# Changes to a minibinder against thioredoxin domain-containing protein 17

The binder covered a surface near the C-terminus of thioredoxin domain-containing protein 17 from Entomobryomorpha. There, helical residues formed a hydrophobic patch, bordered by a loop carrying basic side chains and by an acidic tail.

Target sequence: MTFTEVEIIEGYEEFQKQIGTLEKDASKKPLYILFTGSDGPDGKSWCPDCVDFEIVWEDFKKKSTPEEGCFIRVKVGPRDFWKDKNCPFRTEKSLRLTSVPTLVKWGTPKRLSDDQIVNPDCIAMLLEDD

Starting binder, 85 residues: EEEEEEEKDKKKKKKKKRKKIIRRIKKFKKRIKKHEGKSKGAKKELKKKIKKLIELVLDENFDPEEIWALLIEIAQEIKKIEEFQ

A model of the two together, with the target as the first chain:
Amino acid sequence: MTFTEVEIIEGYEEFQKQIGTLEKDASKKPLYILFTGSDGPDGKSWCPDCVDFEIVWEDFKKKSTPEEGCFIRVKVGPRDFWKDKNCPFRTEKSLRLTSVPTLVKWGTPKRLSDDQIVNPDCIAMLLEDD
Amino acid sequence: EEEEEEEKDKKKKKKKKRKKIIRRIKKFKKRIKKHEGKSKGAKKELKKKIKKLIELVLDENFDPEEIWALLIEIAQEIKKIEEFQ
């Protein structure tokens, strides 16, 4: 009955290594994965929309507490890596990401991106028990 | 015999999911009604989308991906109406 935010996963290779374990550990709890832009050389995310989501997410958490789940951030890599059409986050059949930020309820068809991900009602619907 | 138990379990889960979505539809209708006014065109389109959502939810071929997409679409349109009140 807890909602936990776990450590950040950096890059596709590390994501592949950990996803199997994460699925097992969250076998009875929903697993939410936020695919988001990495930090640039200045220590700030290269993705302004990702920064906007973080603001909305912090505000959402103040007003609403999810009952249970595991929330993970996966950093997709440098901007040039992400923008490559052959980026594995874009081409992997289980992912097929087209934008960041994208929040996925792992193991379901439910995901939020674009202007959906900053709508608190959409966030609430994603976090609802299935 | 194990397959029969699995089928009953799936039917029970599908029925539970339908009830949750119907409850969400009732909440959507309340929010749309609360904002009576000059957004008649947007409300008409929203009511049309809600009717479609009900049809999808009651369909024997319960399609969770299509239902999710429409739920999000409706939530986005309601937010637009509420922001222009």

The binder's helix 3 lay across the target's L112, C122, M125 and L126, while helix 1 faced the acidic D121, E128 and D129. Below, residues numbered above 85 belong to the target and all others to the binder. Every structure and outcome here was computed, and none was measured in an assay.

Each step changed the reference, meaning the best design so far, which at first was the starting binder.

## Step 1: E65D, W68F, K79T

On helix 3, E65 rested on the target's P109 and K79 on N119. W68 packed against K110, L112, M125 and L126 and hydrogen-bonded to the R111 backbone. The variant's predicted affinity came out behind the reference.

D65 kept P109, and T79 hydrogen-bonded to N119. F68, lacking the indole NH, gave up the R111 bond as well as L112. Backbone bonds from K20 and Q76 also disappeared, so no single change could be blamed.

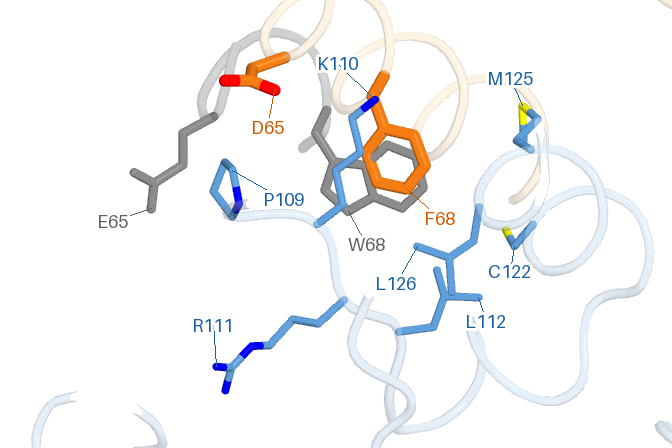
W68F and E65D near the target's P109, K110, L112 and M125, with old side chains gray, new ones orange and target residues blue. Dashes in these pictures mark polar contacts in a single prediction; a bond that most other predictions lack is treated as absent in the text.

## Step 2: K20Y, I72L, Q76S

K20 on helix 1 formed a salt bridge with the target's D129. On helix 3, I72 packed against L112, Q116 and C122, while Q76 hydrogen-bonded to D115 and N119 and lay on Q116 and C122. With these changes installed, the binder was predicted to be inferior.

Y20 moved to E128 and D130, and L72 kept the same partners. S76 only grazed D115 and N119, suggesting that serine was too short to cover this site.

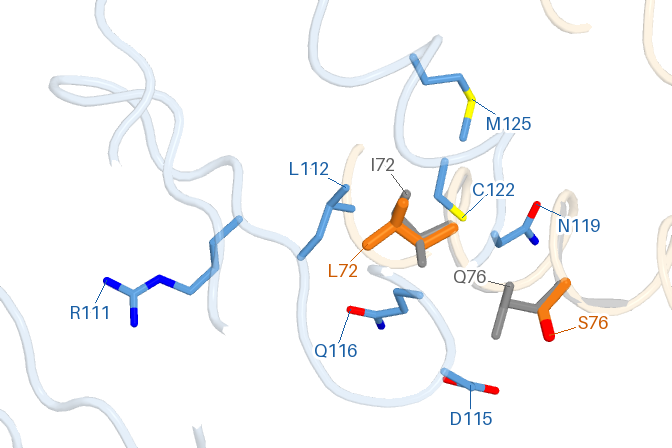
I72L and Q76S beside the target's L112, D115, Q116, N119 and C122.

## Step 3: K20V, R31Q, E65F

K20 and R31 on helix 1 paired with the target's D129 and D121 respectively, and E65 lay on P109. The modelled hold was neither firmer nor looser, and the reference stayed.

V20 hardly reached the tail, Q31 hydrogen-bonded to D121, and F65 still covered P109. The K20 salt bridge therefore looked dispensable, and a neutral donor seemed able to serve D121.

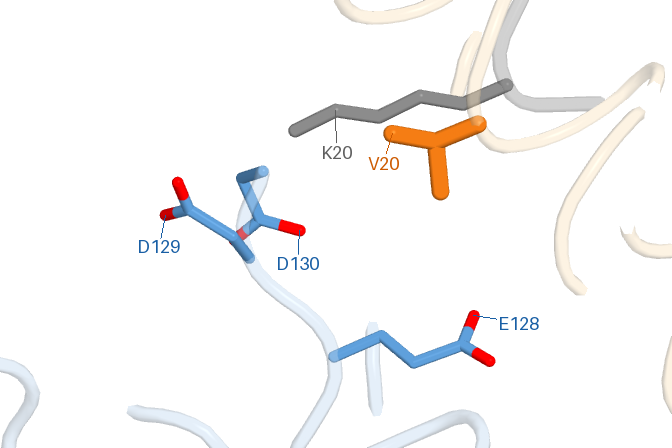
K20V next to the target's E128, D129 and D130.

## Step 4: R31H, E65D, Q76R

R31 had paired with the target's D121, E65 had touched P109, and Q76 had spanned D115, Q116, N119 and C122. After these changes, predicted affinity was much lower.

H31 lost D121, although K27 picked it up, and D65 drew back from P109. R76 formed a salt bridge with D115 but left its other neighbours, while W68 lost its backbone bond and I72 lost L112. New charge pairs apparently could not replace a close fit along helix 3.

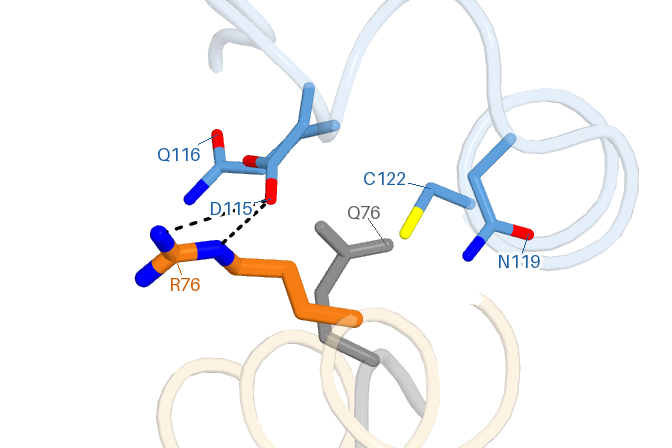
Q76R among the target's D115, Q116, N119 and C122.

## Step 5: F28K, W68E, A75Q

F28 on helix 1 and A75 on helix 3 both brushed the target's M125, and W68 covered the hydrophobic patch. Set against the reference, this variant's computed affinity fell far behind.

No reliable binding position emerged, so there were no new contacts to read. Placing charges where two aromatic rings had faced the patch was a plausible cause.

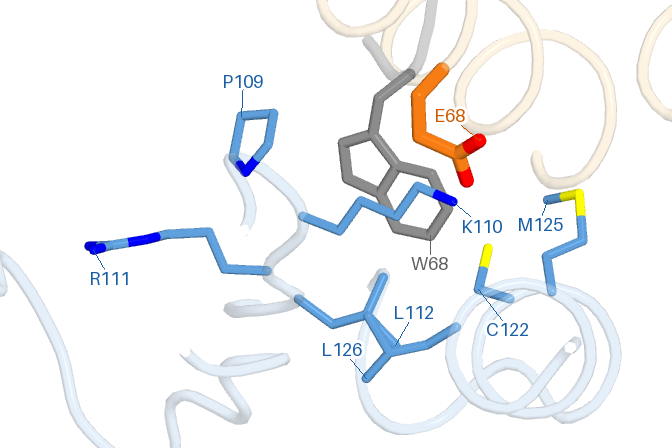
W68E, with the variant laid onto the earlier design's pose, near the target's K110, L112, M125 and L126.

## Step 6: R31P, L71V, A75R

R31 engaged the target's D121, L71 on helix 3 packed against M125, and A75 sat lightly by N119, C122 and M125. The resulting binder was predicted to be far inferior.

The pose shifted. R75 reached M125 and E128, R24 lost both, and neither P31 nor V71 kept a stable contact. Proline may have disturbed helix 1, or the long arginine may have displaced the binder.

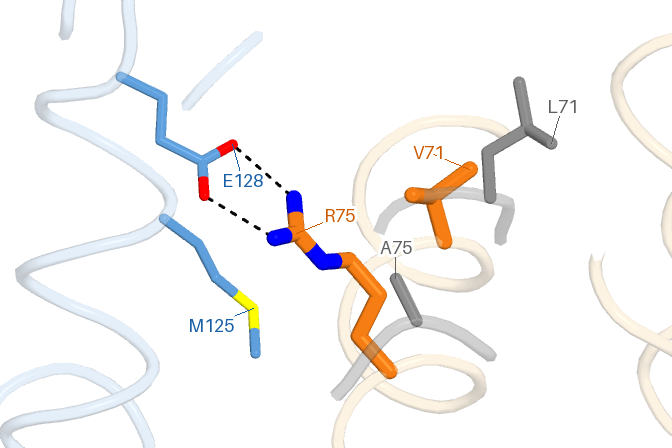
A75R and L71V by the target's M125 and E128, with the old binder laid onto the new pose.

## Step 7: R31K, W68E, A75M

The replaced residues were R31, paired with the target's D121, W68 on the hydrophobic patch, and A75 near C122. Judged against the reference, the modelled hold was much looser.

The binder adopted a different pose, in which none of the new residues made lasting contact. As in step 5, position 68 had become acidic and position 75 larger, and either could have spoiled the original fit.

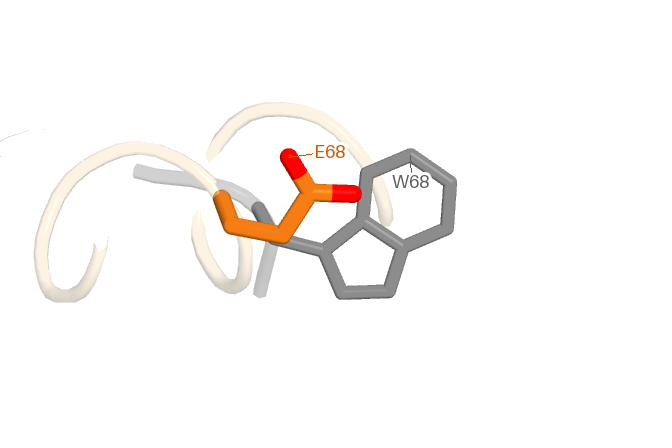
W68E, with the old binder laid onto the new pose and no target residue close enough to draw.

## Step 8: R31E, Q76E, K79R

R31 had bridged to the target's D121, Q76 had hydrogen-bonded to D115 and N119, and K79 had leaned on N119. Afterwards, the expected affinity was lower.

R79 kept N119, but E31 lost D121 and L71 left M125. E76 still bonded to N119 while holding its negative charge close to D115. Acids probably suited neither position, since each faced an aspartate.

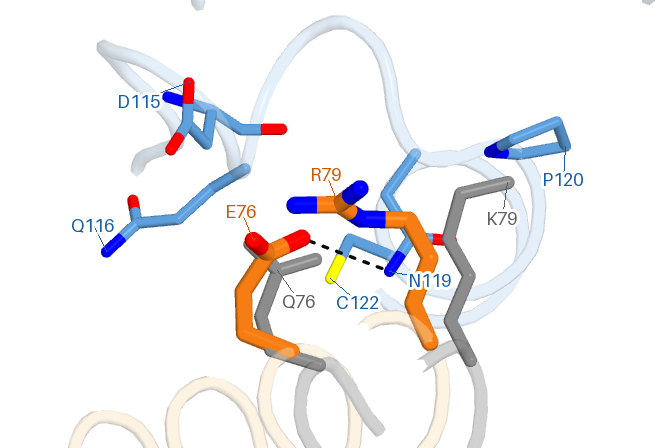
Q76E and K79R beside the target's D115, Q116 and N119.

## Step 9: R24W, L71F, A75V

R24 on helix 1 both packed against the target's M125 and formed a salt bridge with E128. L71 also lay on M125, and A75 skimmed it. The variant's predicted affinity trailed the reference.

W24 touched both of arginine's partners but offered E128 only a hydrogen bond. F71 kept M125, and V75 packed against D121, C122 and M125, while Q76 lost C122. The missing charge pair or crowding around M125 may have outweighed the added packing.

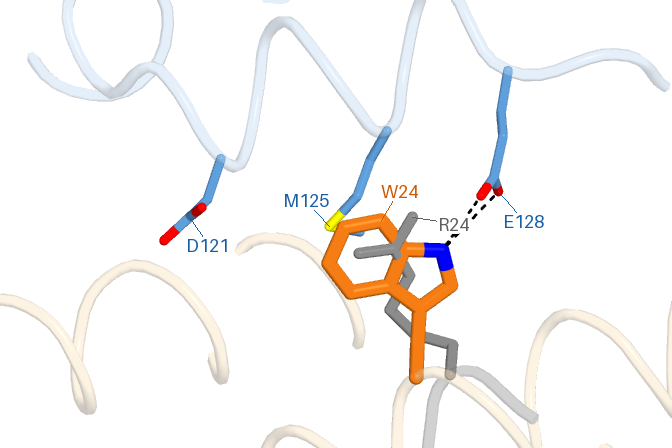
R24W near the target's D121, M125 and E128.

## Step 10: R24I, I72W, K79Y

R24 held the target's M125 and E128, I72 fitted against L112, Q116 and C122, and K79 met N119. With these changes in place, the prediction was for a far inferior binder.

The complex had no dependable pose. Tryptophan may have been too large for position 72, though the E128 partner had been removed at the same time.

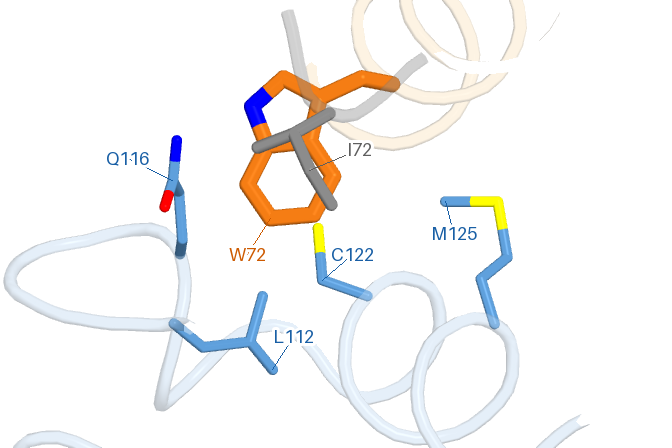
I72W against the target's L112, Q116, C122 and M125.

## Step 11: P64D, I67V, W68F

On helix 3, P64 just reached the target's P109, I67 made no stable contact, and W68 sat on the patch with its bond to the R111 backbone. The variant's predicted hold was firmer, and it became the reference.

D64 lay at the edge of K110, V67 stayed clear of the target, and F68 packed against K110, M125 and L126. F28 settled onto M125, but several hydrogen bonds were lost, and the contacts did not readily explain the gain. Because W68F also appeared in step 1, the accompanying changes probably mattered, perhaps by placing an acid near K110.

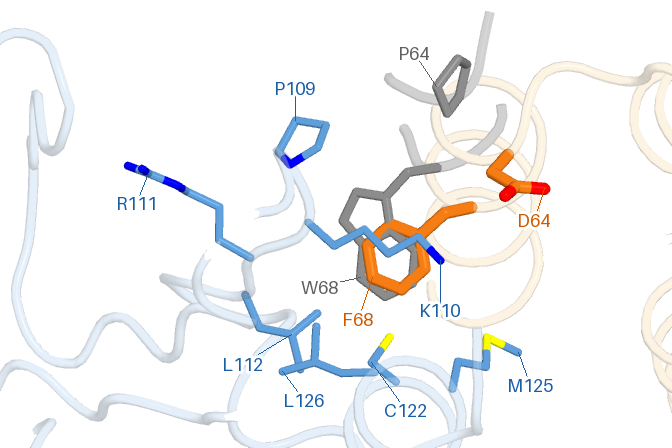
W68F and P64D near the target's P109, K110, M125 and L126.

## Step 12: R24V, Q76N, K79S

In the new reference, R24 still held the target's M125 and E128. Q76 lay on Q116 and C122 and bonded to N119, which K79 also touched. After these changes, computed affinity was lower.

V24 lost E128 and scarcely met M125. N76 and S79 both hydrogen-bonded to N119, and K80 paired with D115, but N76 fell short of C122. These polar contacts seemingly did not make up for the reach of the longer side chains.

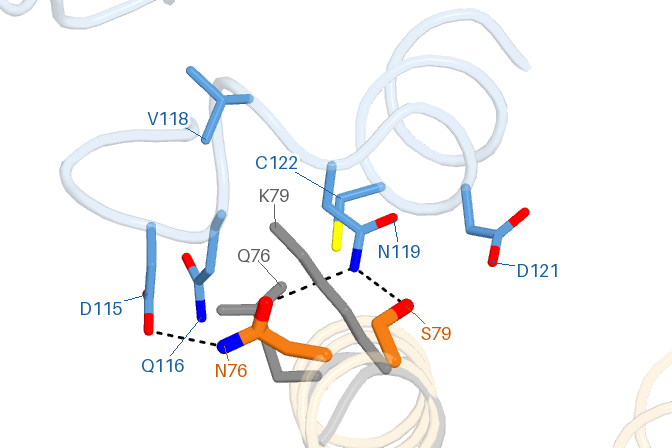
Q76N and K79S beside the target's D115, Q116, N119 and C122.

## Step 13: F28M, A75K, K79S

F28 packed against the target's M125, the A75 backbone hydrogen-bonded to N119, and K79 rested on N119 too. Predicted affinity came out far behind the reference.

No trustworthy pose was found. Every design with a long residue at 75 had fared badly, suggesting little room there, although that change was never made alone.

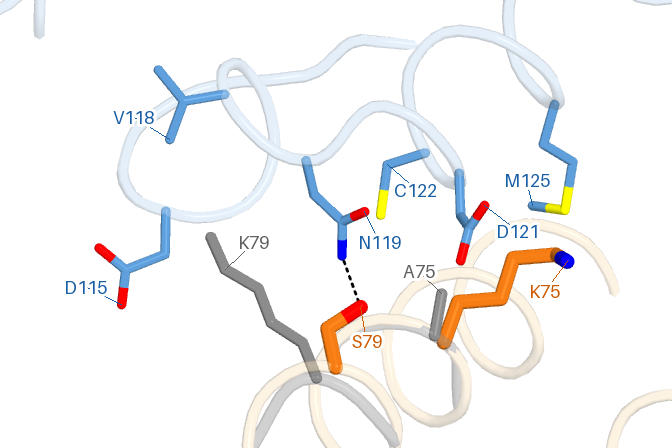
A75K and K79S near the target's N119, D121, C122 and M125.

## Step 14: K13F, K17L, K79G

On helix 1, K13 grazed the target's D130, and K17 formed a salt bridge with it while lying near the like-charged K110. K79 touched N119. This binder was expected to be far inferior.

F13 packed against D130, L17 and G79 made no lasting contact, and Q76 lost N119 and C122. Removing positive charge opposite the acidic tail probably hurt, and glycine may have loosened the end of helix 3.

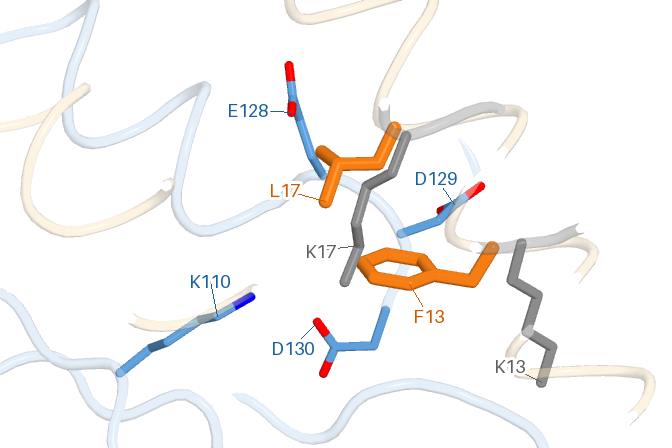
K17L and K13F by the target's K110, E128, D129 and D130.

## Step 15: K17R, A69Y, Q76L

K17 paired with the target's D130, A69 on helix 3 had no stable partner, and Q76 contacted Q116, N119 and C122. The modelled hold was firmer than that of the reference, which this variant replaced.

R17 bridged to E128, though it remained near K110. Y69 hydrogen-bonded to the backbone of P109 and R111, and L76 packed against D115, Q116 and N119. Tyrosine plausibly anchored the loop, while leucine showed that position 76 could do without hydrogen bonds. The credit could not be divided among them.

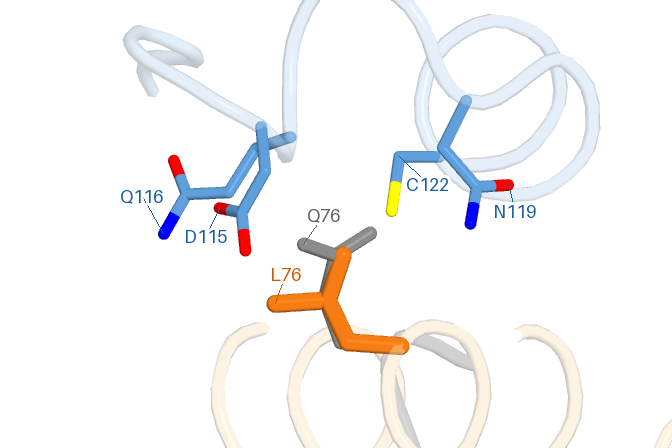
Q76L among the target's D115, Q116, N119 and C122.

## Step 16: R24K, D64N, Y69S

R24 held the target's M125 and E128, and Y69 bonded to the loop backbone. D64 now formed a salt bridge with K110, while sitting near the like-charged D130. After these changes, predicted affinity was lower.

K24 kept both of arginine's contacts, whereas N64 only brushed K110 and S69 no longer reached the loop. R17 moved from E128 to D130. Losing the grip on the loop was the likeliest explanation.

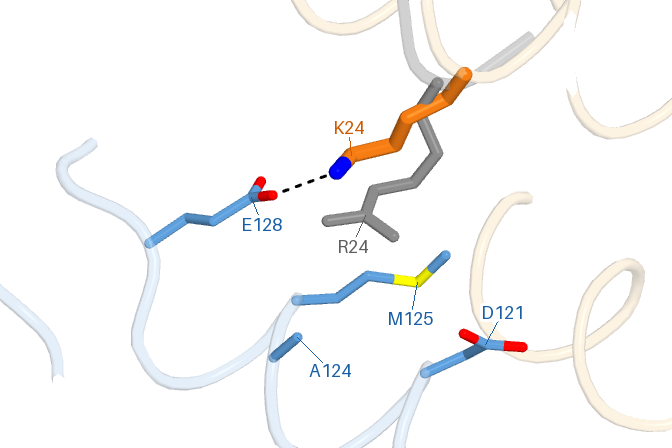
R24K near the target's M125 and E128.

## Step 17: F28Y, L71F, L76W

F28 lightly touched the target's D121 and M125, L71 lay on M125, and L76 covered D115, Q116 and N119. Against the reference, the variant's computed affinity came out far behind.

Y28 and F71 kept the same neighbours, but W76 retained only D115. The indole may have been too bulky to sit as leucine had. L71F, shared with step 9, could also have contributed.

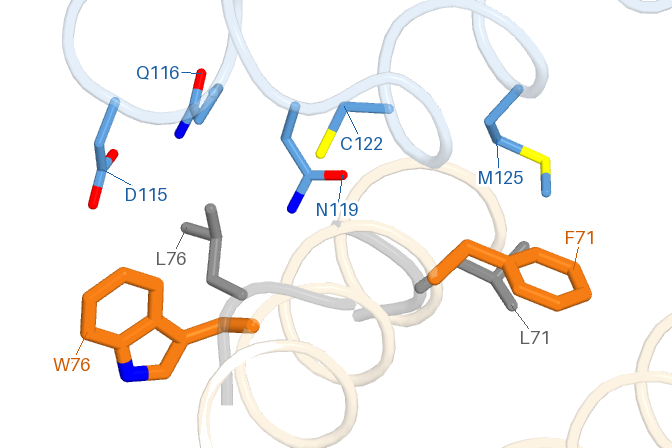
L76W and L71F beside the target's D115, Q116, N119 and M125.

## Step 18: N61S, I72L, I81L

Neither N61, in a binder loop, nor I81, on helix 3, had a stable target contact. I72 packed against the target's L112, Q116 and C122. The binder was predicted to be about equivalent, so the reference was kept.

S61 and L81 stayed clear, L72 preserved isoleucine's contacts, and F28 regained M125. Position 72 appeared to accept either isomer, which pointed to the other changes as the cause in step 2.

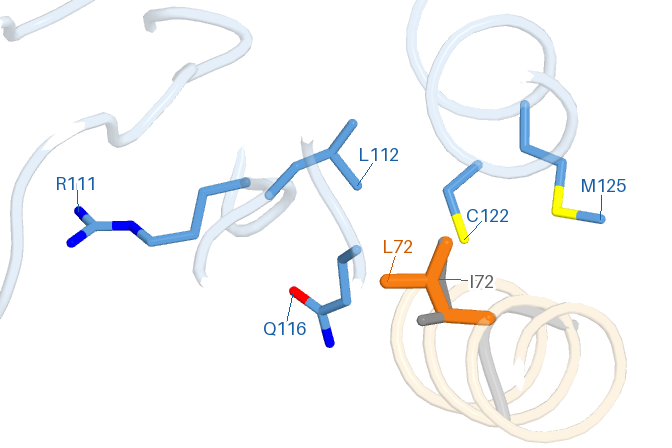
I72L against the target's L112, Q116 and C122.

## Step 19: F28L, R31A, F68Y

F28 skimmed the target's D121 and M125, R31 paired with D121, and F68 packed against K110, M125 and L126. Judged against the reference, the predicted hold was looser.

Y68 kept that packing and added a bond to the R111 backbone. However, L28 and A31 fell out of contact, I72 lost L112, and L76 lost N119. Leaving D121 unpartnered may have cost more than the new bond returned.

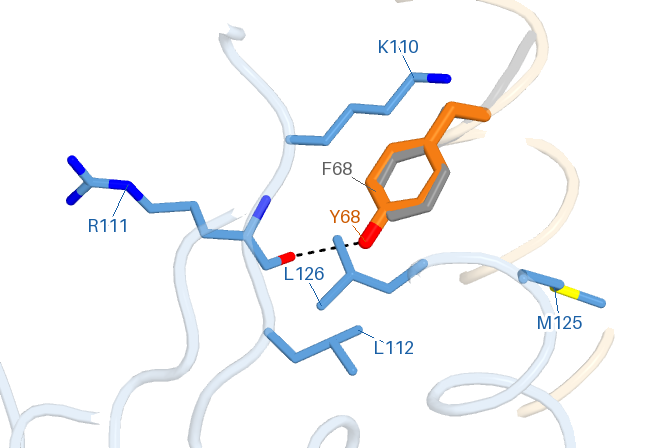
F68Y near the target's K110, R111, M125 and L126.

## The resulting design

The best design overall came from step 15 and carried K17R, P64D, I67V, W68F, A69Y and Q76L. It was predicted to bind better than the starting binder, with a confidently modelled interface.

Final sequence: EEEEEEEKDKKKKKKKRRKKIIRRIKKFKKRIKKHEGKSKGAKKELKKKIKKLIELVLDENFDDEEVFYLLIEIALEIKKIEEFQ

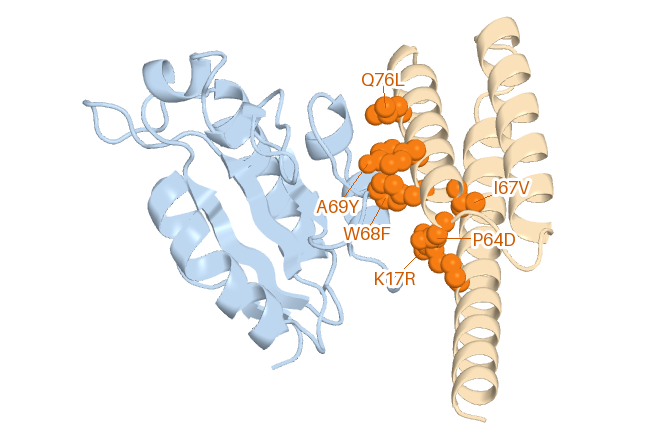
The final complex, with the target pale blue, the binder pale orange and side chains that differ from the start as orange spheres.

## What this target wants from a binder

Since changes always came in groups, these preferences are inferences. The predictions favored a hydrophobic centre on helix 3: an aromatic ring at 68 over the target's M125 and L126, leucine at 71 on M125, and isoleucine or leucine at 72 against L112 and C122. Position 75 did best as alanine, and the best design used leucine at 76 to cover D115, Q116 and N119.

Around that centre, they favored an acid at 64 for the target's K110 and tyrosine at 69 for the backbone of P109 and R111. On helix 1, they favored basic residues at 17 and 24 facing the acidic tail, and arginine, or possibly glutamine, at 31 for D121. Positions 20 and 65 looked more tolerant.

The predictions disfavored designs with an acid at 31, 68 or 76, a long side chain at 75, tryptophan at 72 or 76, or proline within helix 1.